The target is Carrier domain-containing protein, from a Verrucomicrobiota bacterium.

Target sequence (possibly one domain of the protein): MPTELTDEQIKKVNHEFRRCREGTAEAIINLRRTGDTALIPEILRGIVWRYVRPEAREQVEKASLETPLSALGMDSLMMLEVVLDVQDALDVTVEDAELRRVKTFNDVSELLMQRFTEIHQAA

Starting minibinder sequence: MSSLEEFEELAEEFLRQEDPEGILVLLEKAVEIFQDYFKNGGDGDEDDPEYPIMIYYMKIVLRKARRLDEDDDDFFFRLRRRRRRRQ

The predicted pose of the binder on its target:
Amino acid sequence: MPTELTDEQIKKVNHEFRRCREGTAEAIINLRRTGDTALIPEILRGIVWRYVRPEAREQVEKASLETPLSALGMDSLMMLEVVLDVQDALDVTVEDAELRRVKTFNDVSELLMQRFTEIHQAA
Amino acid sequence: MSSLEEFEELAEEFLRQEDPEGILVLLEKAVEIFQDYFKNGGDGDEDDPEYPIMIYYMKIVLRKARRLDEDDDDFFFRLRRRRRRRQ
């Protein structure tokens, strides 16, 4: 994964993730620069924040990693929307079979950290 | 025609549709079929051949809807509100 981003790439990330929680696009840029997978849980939280009802956003900001995604009002469609955004943000693919296993923030975060490592360390 | 074939044809029609209201209608129909799959116990058995096809087409449909959202700031917000009213 390149550690240097062009101005055009930064502008694209800022535009594509403009509706996420404040700081999400910046975290994505930092992830692409450093490869620090510890940023992934907050990126995920910022993307989920976009798709939940406005009334649930405070709960999303404070939810523990063990919080079931369904408890935040997420259905199968919202989850797929989140996954598509995350795949674009992290430049990864997630296998469809893997989507069946995930129930909590932590399940998704661990899957994404694993996929990010596998895809971007396998050069 | 099987319901999977119906879903595939609906997704293909969605991809060719250019009218935003027509796109919303087709998307709502696709979402209903997608959600009915999960309500009927289609929880993703690894051997179920319908699951990967449903996900594949739903992803393509959603990616088109996302591009429209770039041109219409409220597109996804309106879609989510329409689904809620139909519960």

All structures and binding outcomes here are computed predictions, and none has been measured.

Q: What does D45Y/K59Y/L62R do to the binding of the starting design?

A: It is predicted to impair binding severely, and the variant finds no reliable pose. In the starting binder, the backbone of loop residue Asp45 hydrogen-bonds to the target's Arg100. On binder helix 3, Lys59 lies against the target's Leu80 and Leu84 and forms a salt bridge with Asp96, while Leu62 nestles among the target's Leu77, Leu80, Glu81 and Leu84. Losing the lysine's charge or pushing arginine among leucines could each be costly, but their effects cannot be separated. The starting design remains the current lead.

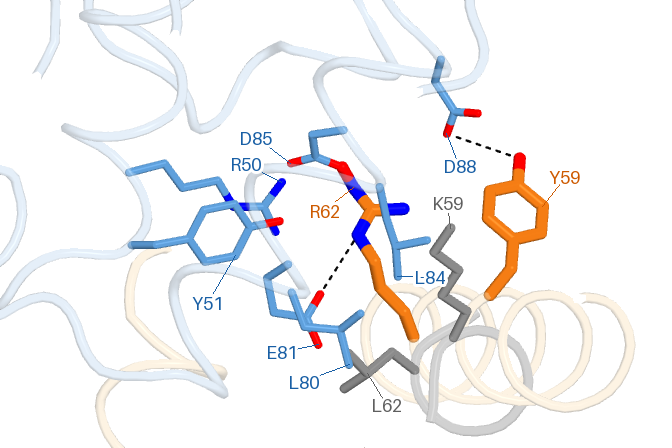
L62R and K59Y near the target's Leu80, Glu81 and Leu84, with old side chains in gray, new ones in orange and target residues in blue. In every panel, a dashed line is a polar contact in that particular model; a bond that most other predictions lack is treated as absent in the text.

Q: Would you estimate that F7L/Q35Y/E70N strengthens, weakens or preserves binding?

A: It strengthens binding, by this estimate. On binder helix 2, Tyr35 keeps the hydrogen bond that glutamine made to the target's Asp75 and adds packing against Asp75 and Leu77. On helix 3, Asn70 bonds to the target's His15 as glutamate did, now through the backbone. Position 7, on helix 1, makes no lasting contact either way. The binder's Ile55 also gains the target's Leu80, while its Tyr51 and Met58 lose contacts. The tyrosine ring is a plausible contributor, though no mutation is tested alone. All three are carried forward in the new lead.

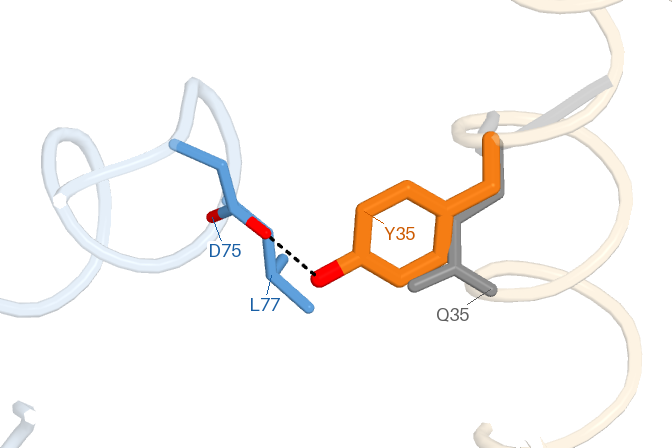
Q35Y beside the target's Asp75 and Leu77, with the old binder overlaid on the new pose.

Q: Is it correct to say that the F38R variant outperforms the current lead?

A: No, predicted performance is on par. Phe38, on binder helix 2, rests against the target's Ser76, and arginine hydrogen-bonds to that serine instead. Nearby, the target's Leu80 gains the binder's Met58 but loses its Lys59. A small hydroxyl side chain can suit either a ring or a hydrogen-bond donor, so this may be an even trade. The lead keeps Phe38.

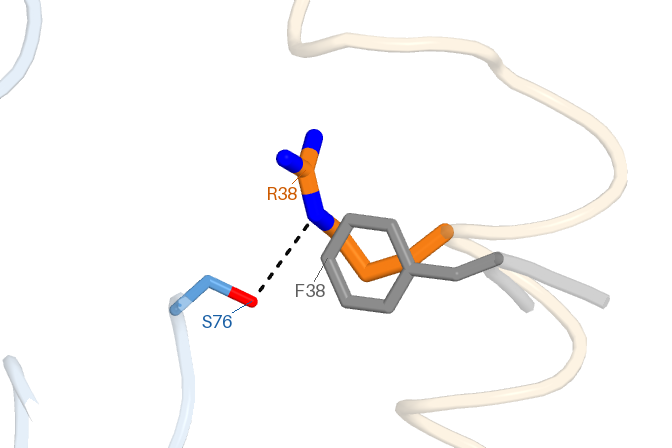
F38R beside the target's Ser76.

Q: Is binding preserved, improved or reduced following L62Y?

A: Reduced, in the prediction. Tyrosine at this helix 3 position still touches the target's Leu77, Glu81 and Leu84, but misses Leu80. The binder's Ile55 also loses Leu80, and its Asp73 loses salt bridges to the target's Arg18 and Arg19. New contacts from the binder's Met58 and Arg63 evidently do not compensate. The long, rigid ring probably fits this patch less well than leucine, which stays.

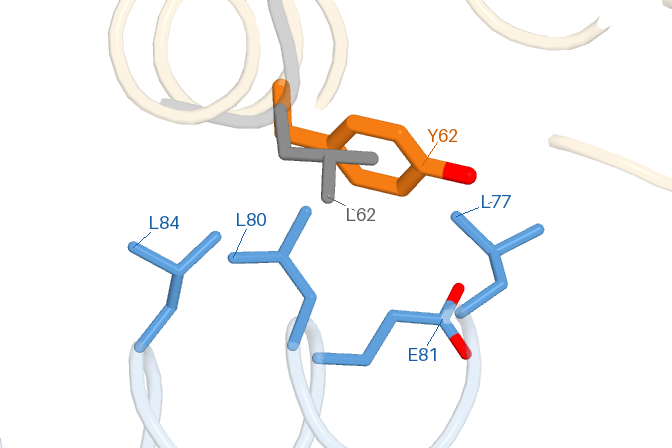
L62Y among the target's Leu77, Leu80, Glu81 and Leu84.

Q: After I55Y, how well does this binder bind?

A: Probably far less well than before, as the modelled complex no longer has a dependable arrangement. In the current lead, Ile55 on helix 3 sits against the target's Leu80, a good match of two branched hydrocarbon side chains. Tyrosine may be too bulky for that space. Ile55 is retained.

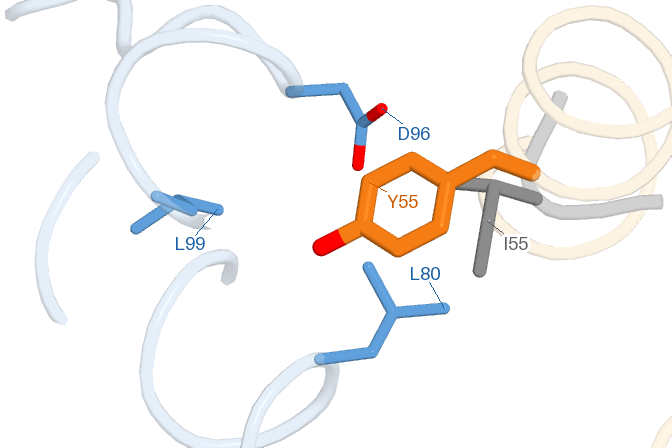
I55Y near the target's Leu80, Asp96 and Leu99.

Q: What does L62N do to binding?

A: It is expected to impair binding greatly, leaving no credible docked structure. Asparagine is close to leucine in size, but it offers a polar amide to the target's Leu77, Leu80 and Leu84. Taken with the tyrosine result, this suggests that binder position 62 needs both nonpolar character and a suitable shape. The lead is unchanged.

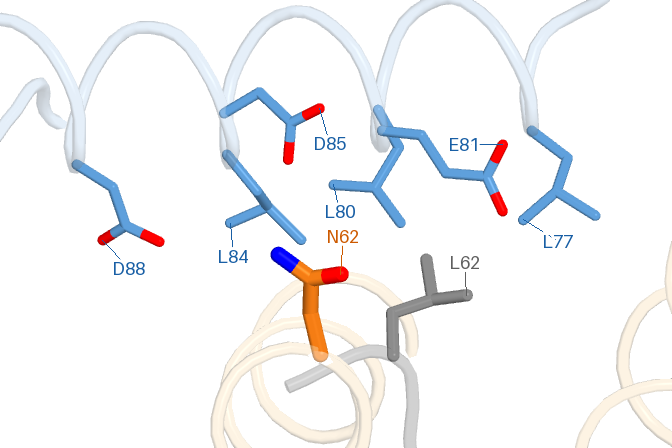
L62N with the target's Leu77, Leu80, Glu81, Leu84, Asp85 and Asp88.

Q: What is your best estimate for F34N/E46Y/R63M: stronger, weaker or similar binding?

A: Much weaker, by this estimate, and the binder cannot be placed with confidence. In the lead, Phe34 on helix 2 covers the target's Ser76, Leu77 and Leu80, loop residue Glu46 leans on the target's Arg100, and Arg63 on helix 3 only grazes the target's Leu84. Stripping the ring from the leucine patch is a likely cause, but the other mutations may share the blame. None is kept.

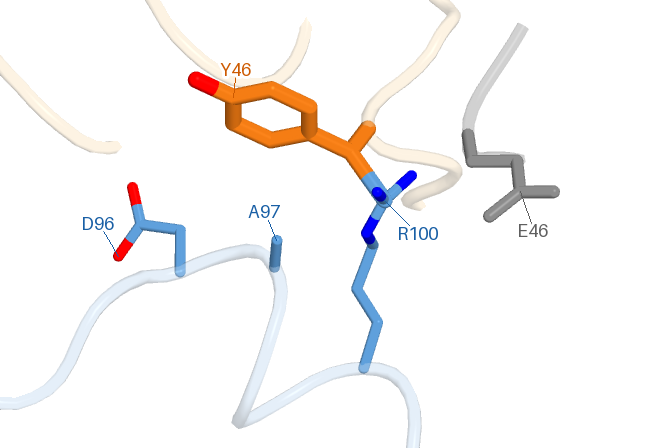
E46Y near the target's Asp96, Ala97 and Arg100.

Q: Does the I55N variant outperform the current lead?

A: No, it is predicted to underperform by a wide margin, with no settled pose. Asparagine replaces the binder's nonpolar contact to the target's Leu80 with an amide that prefers water. Since a large aromatic and a small polar residue both fare badly here, position 55 appears to need a compact hydrophobic side chain. Isoleucine stays.

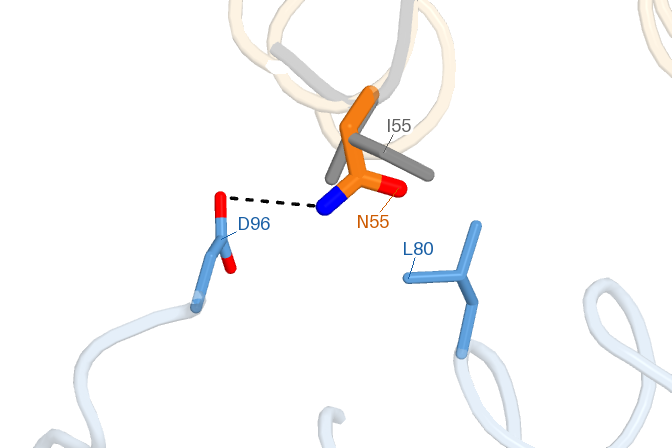
I55N near the target's Leu80 and Asp96.

Q: Following N70E/F76D/R83K, is binding preserved, improved or reduced?

A: Sharply reduced in the model, which yields no trustworthy complex. In the lead, the backbone of Asn70 bonds to the target's His15. On binder helix 4, Phe76 lies against the target's Arg19, and Arg83 forms a salt bridge with the target's Glu81. Aspartate near an arginine and lysine near a glutamate both look reasonable, and Glu70 was present at the start, so the contacts do not explain a loss this large. The mutations are dropped.

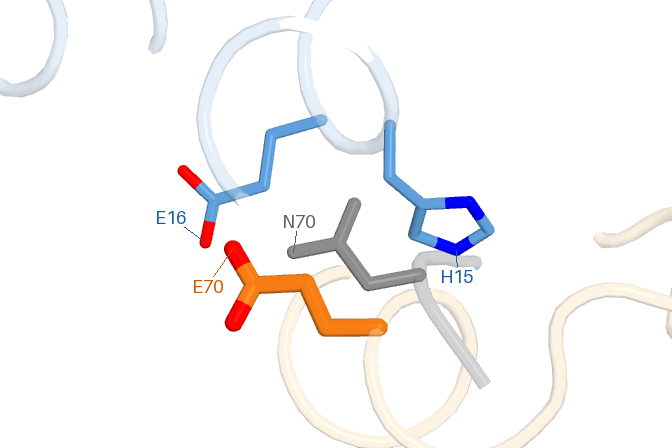
N70E near the target's His15 and Glu16, with the variant overlaid on the earlier design's pose.

Q: How well does the binder bind after M58E/K59R/F76Y?

A: Probably much less well, and its position on the target becomes uncertain. The lead's Met58 only brushes the target's Leu77 and Leu80, so glutamate would bring a charge to the edge of a nonpolar patch. The binder's Lys59 contacts the target's Leu80 and Asp96, and its Phe76 contacts Arg19. Those two substitutions are chemically mild, which makes M58E a suspect without singling it out. The current lead stands.

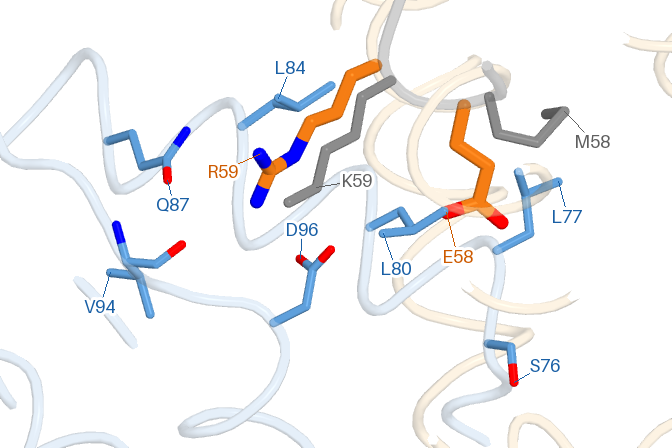
K59R and M58E near the target's Leu77, Leu80, Leu84 and Asp96, with the variant overlaid on the earlier design's pose.

Q: What does F76Q do to binding?

A: It is predicted to enhance binding. Glutamine on binder helix 4 lies against the target's Arg19, as phenylalanine did, and the contact changes occur nearby. The binder's Asn70 gives up its bond to the target's His15, but now touches Glu16 and hydrogen-bonds to the Glu16 backbone and to Arg50. The binder's Asp69 loses a salt bridge to Arg19. A flexible, neutral amide may let this charged region settle better than a ring does. F76Q joins the lead.

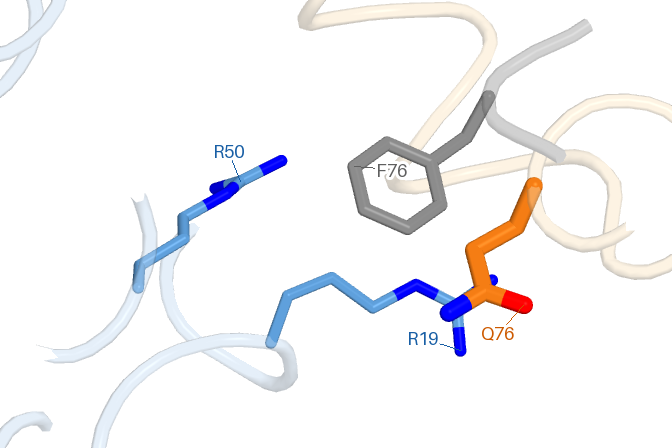
F76Q with the target's Arg19 and Arg50.

Q: Would you expect D47Y to strengthen, weaken or preserve binding?

A: It preserves binding, by this estimate. Position 47 lies in a binder loop, and neither aspartate nor tyrosine makes a persistent contact with the target. A larger side chain presumably adds little when it has no partner. The lead keeps Asp47.

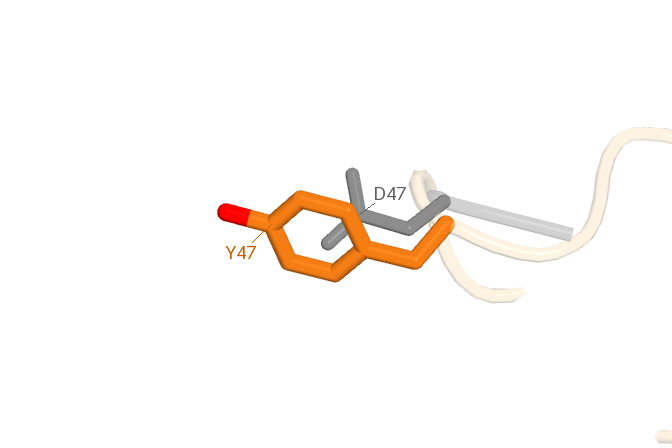
D47Y, with no target residue close enough to be drawn.

Q: Is it fair to say that Y35E/K59R/L62M outperforms the current lead?

A: No, its predicted binding falls far short. The binder's Glu35 gives up tyrosine's hydrogen bond and packing, and places a negative charge beside the target's Asp75. Arg59 keeps the salt bridge to the target's Asp96 and bonds to the Val94 backbone, but leaves Leu80 and Leu84. Met62 retains leucine's partners. Farther off, the binder's Asn70 and Asp71 lose hydrogen bonds. Charge repulsion and lost leucine packing are both plausible causes, and none of the mutations is adopted.

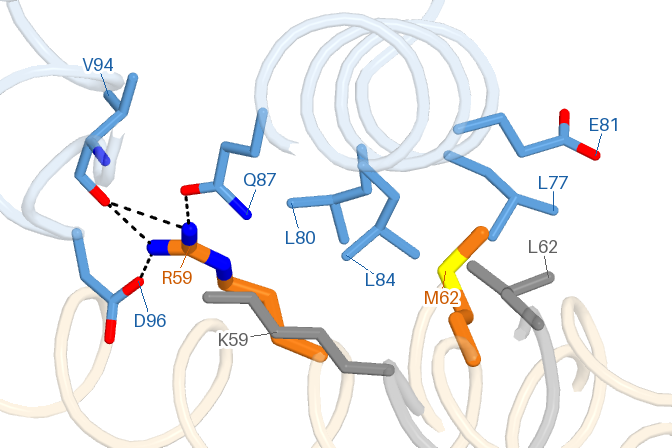
K59R and L62M near the target's Leu77, Leu80, Glu81, Leu84, Val94 and Asp96.

Q: With K59L, is binding preserved, improved or reduced?

A: Greatly reduced, according to the prediction, with no convincing pose. The binder's Lys59 does two jobs in the current lead: its hydrocarbon stem lies on the target's Leu80 and Leu84, and its charged tip reaches Asp96. Leucine is shorter and uncharged. The arginine variant kept the salt bridge and also fared badly, albeit alongside other mutations, so lysine's value may lie in combining charge with packing. Lys59 stays.

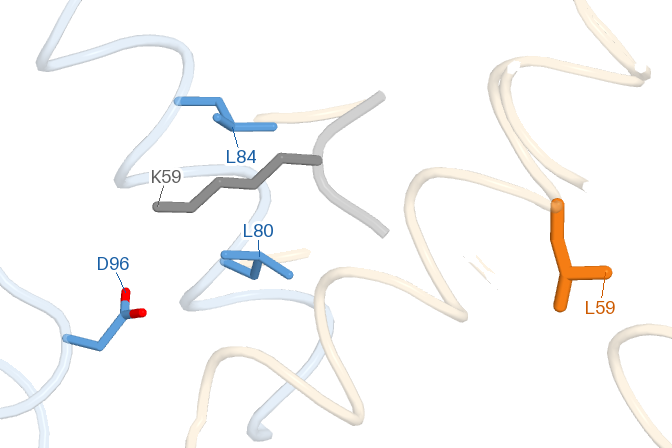
K59L near the target's Leu80, Leu84 and Asp96, with the variant overlaid on the earlier design's pose.

Q: After R84F, how well does this binder bind?

A: Probably better than before. Arg84, near the end of binder helix 4, has no stable contact in the current lead, and in the starting design it sat close to the like charge of the target's Arg53. Phenylalanine packs against the target's Val52, Arg53, Pro54 and Met78, and its backbone hydrogen-bonds to Arg53. The gain likely comes from covering a largely nonpolar patch that arginine left unused. R84F is carried forward.

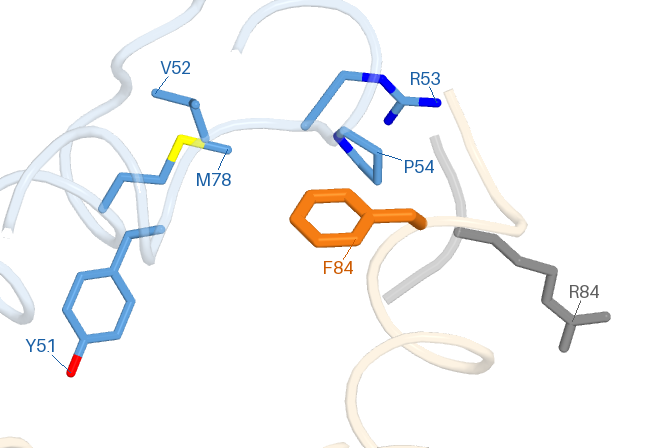
R84F with the target's Tyr51, Val52, Arg53, Pro54 and Met78.

Q: What effect does R63Q have on binding?

A: It is predicted to impair binding. Both arginine and glutamine at this helix 3 position touch the target's Leu84, while the binder's Arg80 loses its hydrogen bond to the backbone of the target's Arg50. The local contacts do not explain the decline, although a positive charge may suit the target's acidic residues nearby, such as Asp88. Arg63 is retained.

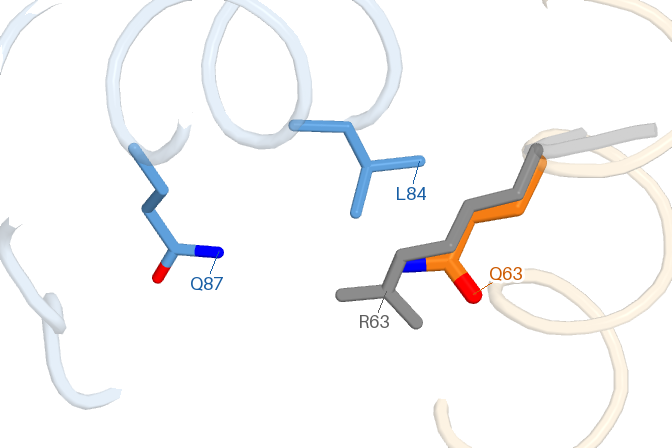
R63Q beside the target's Leu84 and Gln87.

Q: Now that the lead carries Phe84, do you estimate that D47Y strengthens, weakens or preserves binding?

A: It preserves binding, by this estimate. The loop position again stays clear of the target. Hydrogen bonds from the binder's Arg66 to the target's Glu16 and from its Phe84 to the target's Arg53 disappear, with little apparent cost. The mutation is not kept.

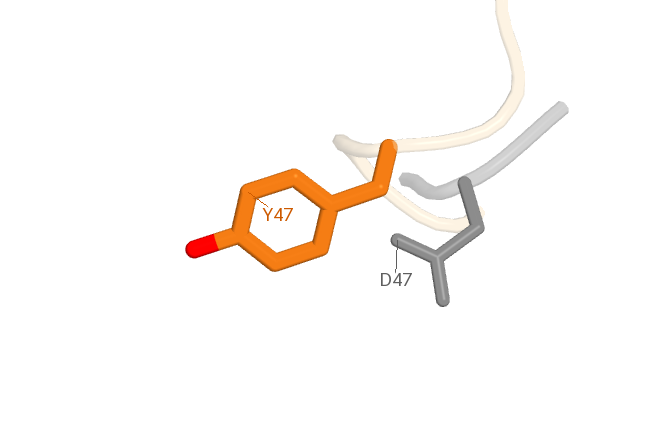
D47Y, with no target residue near enough to appear.

The best design overall is the starting binder with F7L/Q35Y/E70N/F76Q/R84F. It is predicted to bind far better than the start, and its interface is modelled with confidence.

Final sequence: MSSLEELEELAEEFLRQEDPEGILVLLEKAVEIFYDYFKNGGDGDEDDPEYPIMIYYMKIVLRKARRLDNDDDDFQFRLRRRRFRRQ

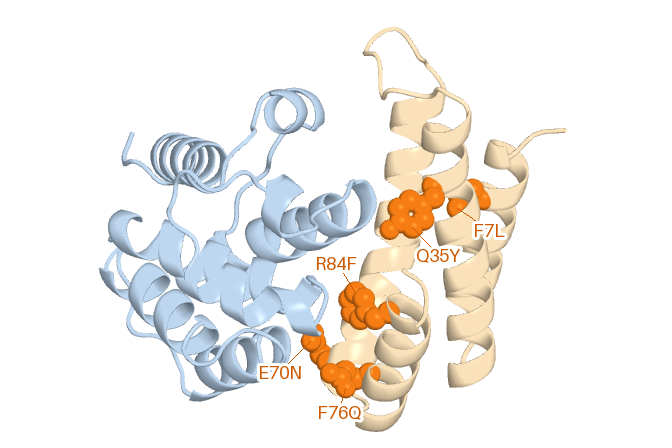
The whole final complex, with the target in pale blue, the binder in pale orange and side chains that differ from the start as orange spheres.

The predictions favor a binder that covers the target's helical Leu77, Leu80 and Leu84 with well-fitted nonpolar groups. Binder positions 55 and 62 do best with isoleucine and leucine, supported by the ring of Phe34. Lys59 adds a long stem on the leucines and a charge near the target's Asp96, although that salt bridge is not seen in the final model. At the rim, the favored design has Tyr35 over the target's Asp75 and Leu77, and Arg63 beside Leu84.

The target's charged region around His15, Glu16, Arg18, Arg19 and Arg50 is met by polar binder residues: Asp69, Asn70, Asp71, Asp73 and the neutral Gln76. The binder's Arg66 pairs with the target's Asp85 and Asp88, and its Arg83 with Glu81. An aromatic ring at binder position 84 is favored for the patch formed by the target's Val52, Pro54 and Met78.

The predictions argue against asparagine or tyrosine at binder positions 55 and 62, leucine at 59 and glutamine at 63. Less certainly, because these come only in combinations, they discourage an acid at 35 or 58 and losing the ring at 34. Arginine at 38 and tyrosine at 47 appear tolerated but bring no predicted gain.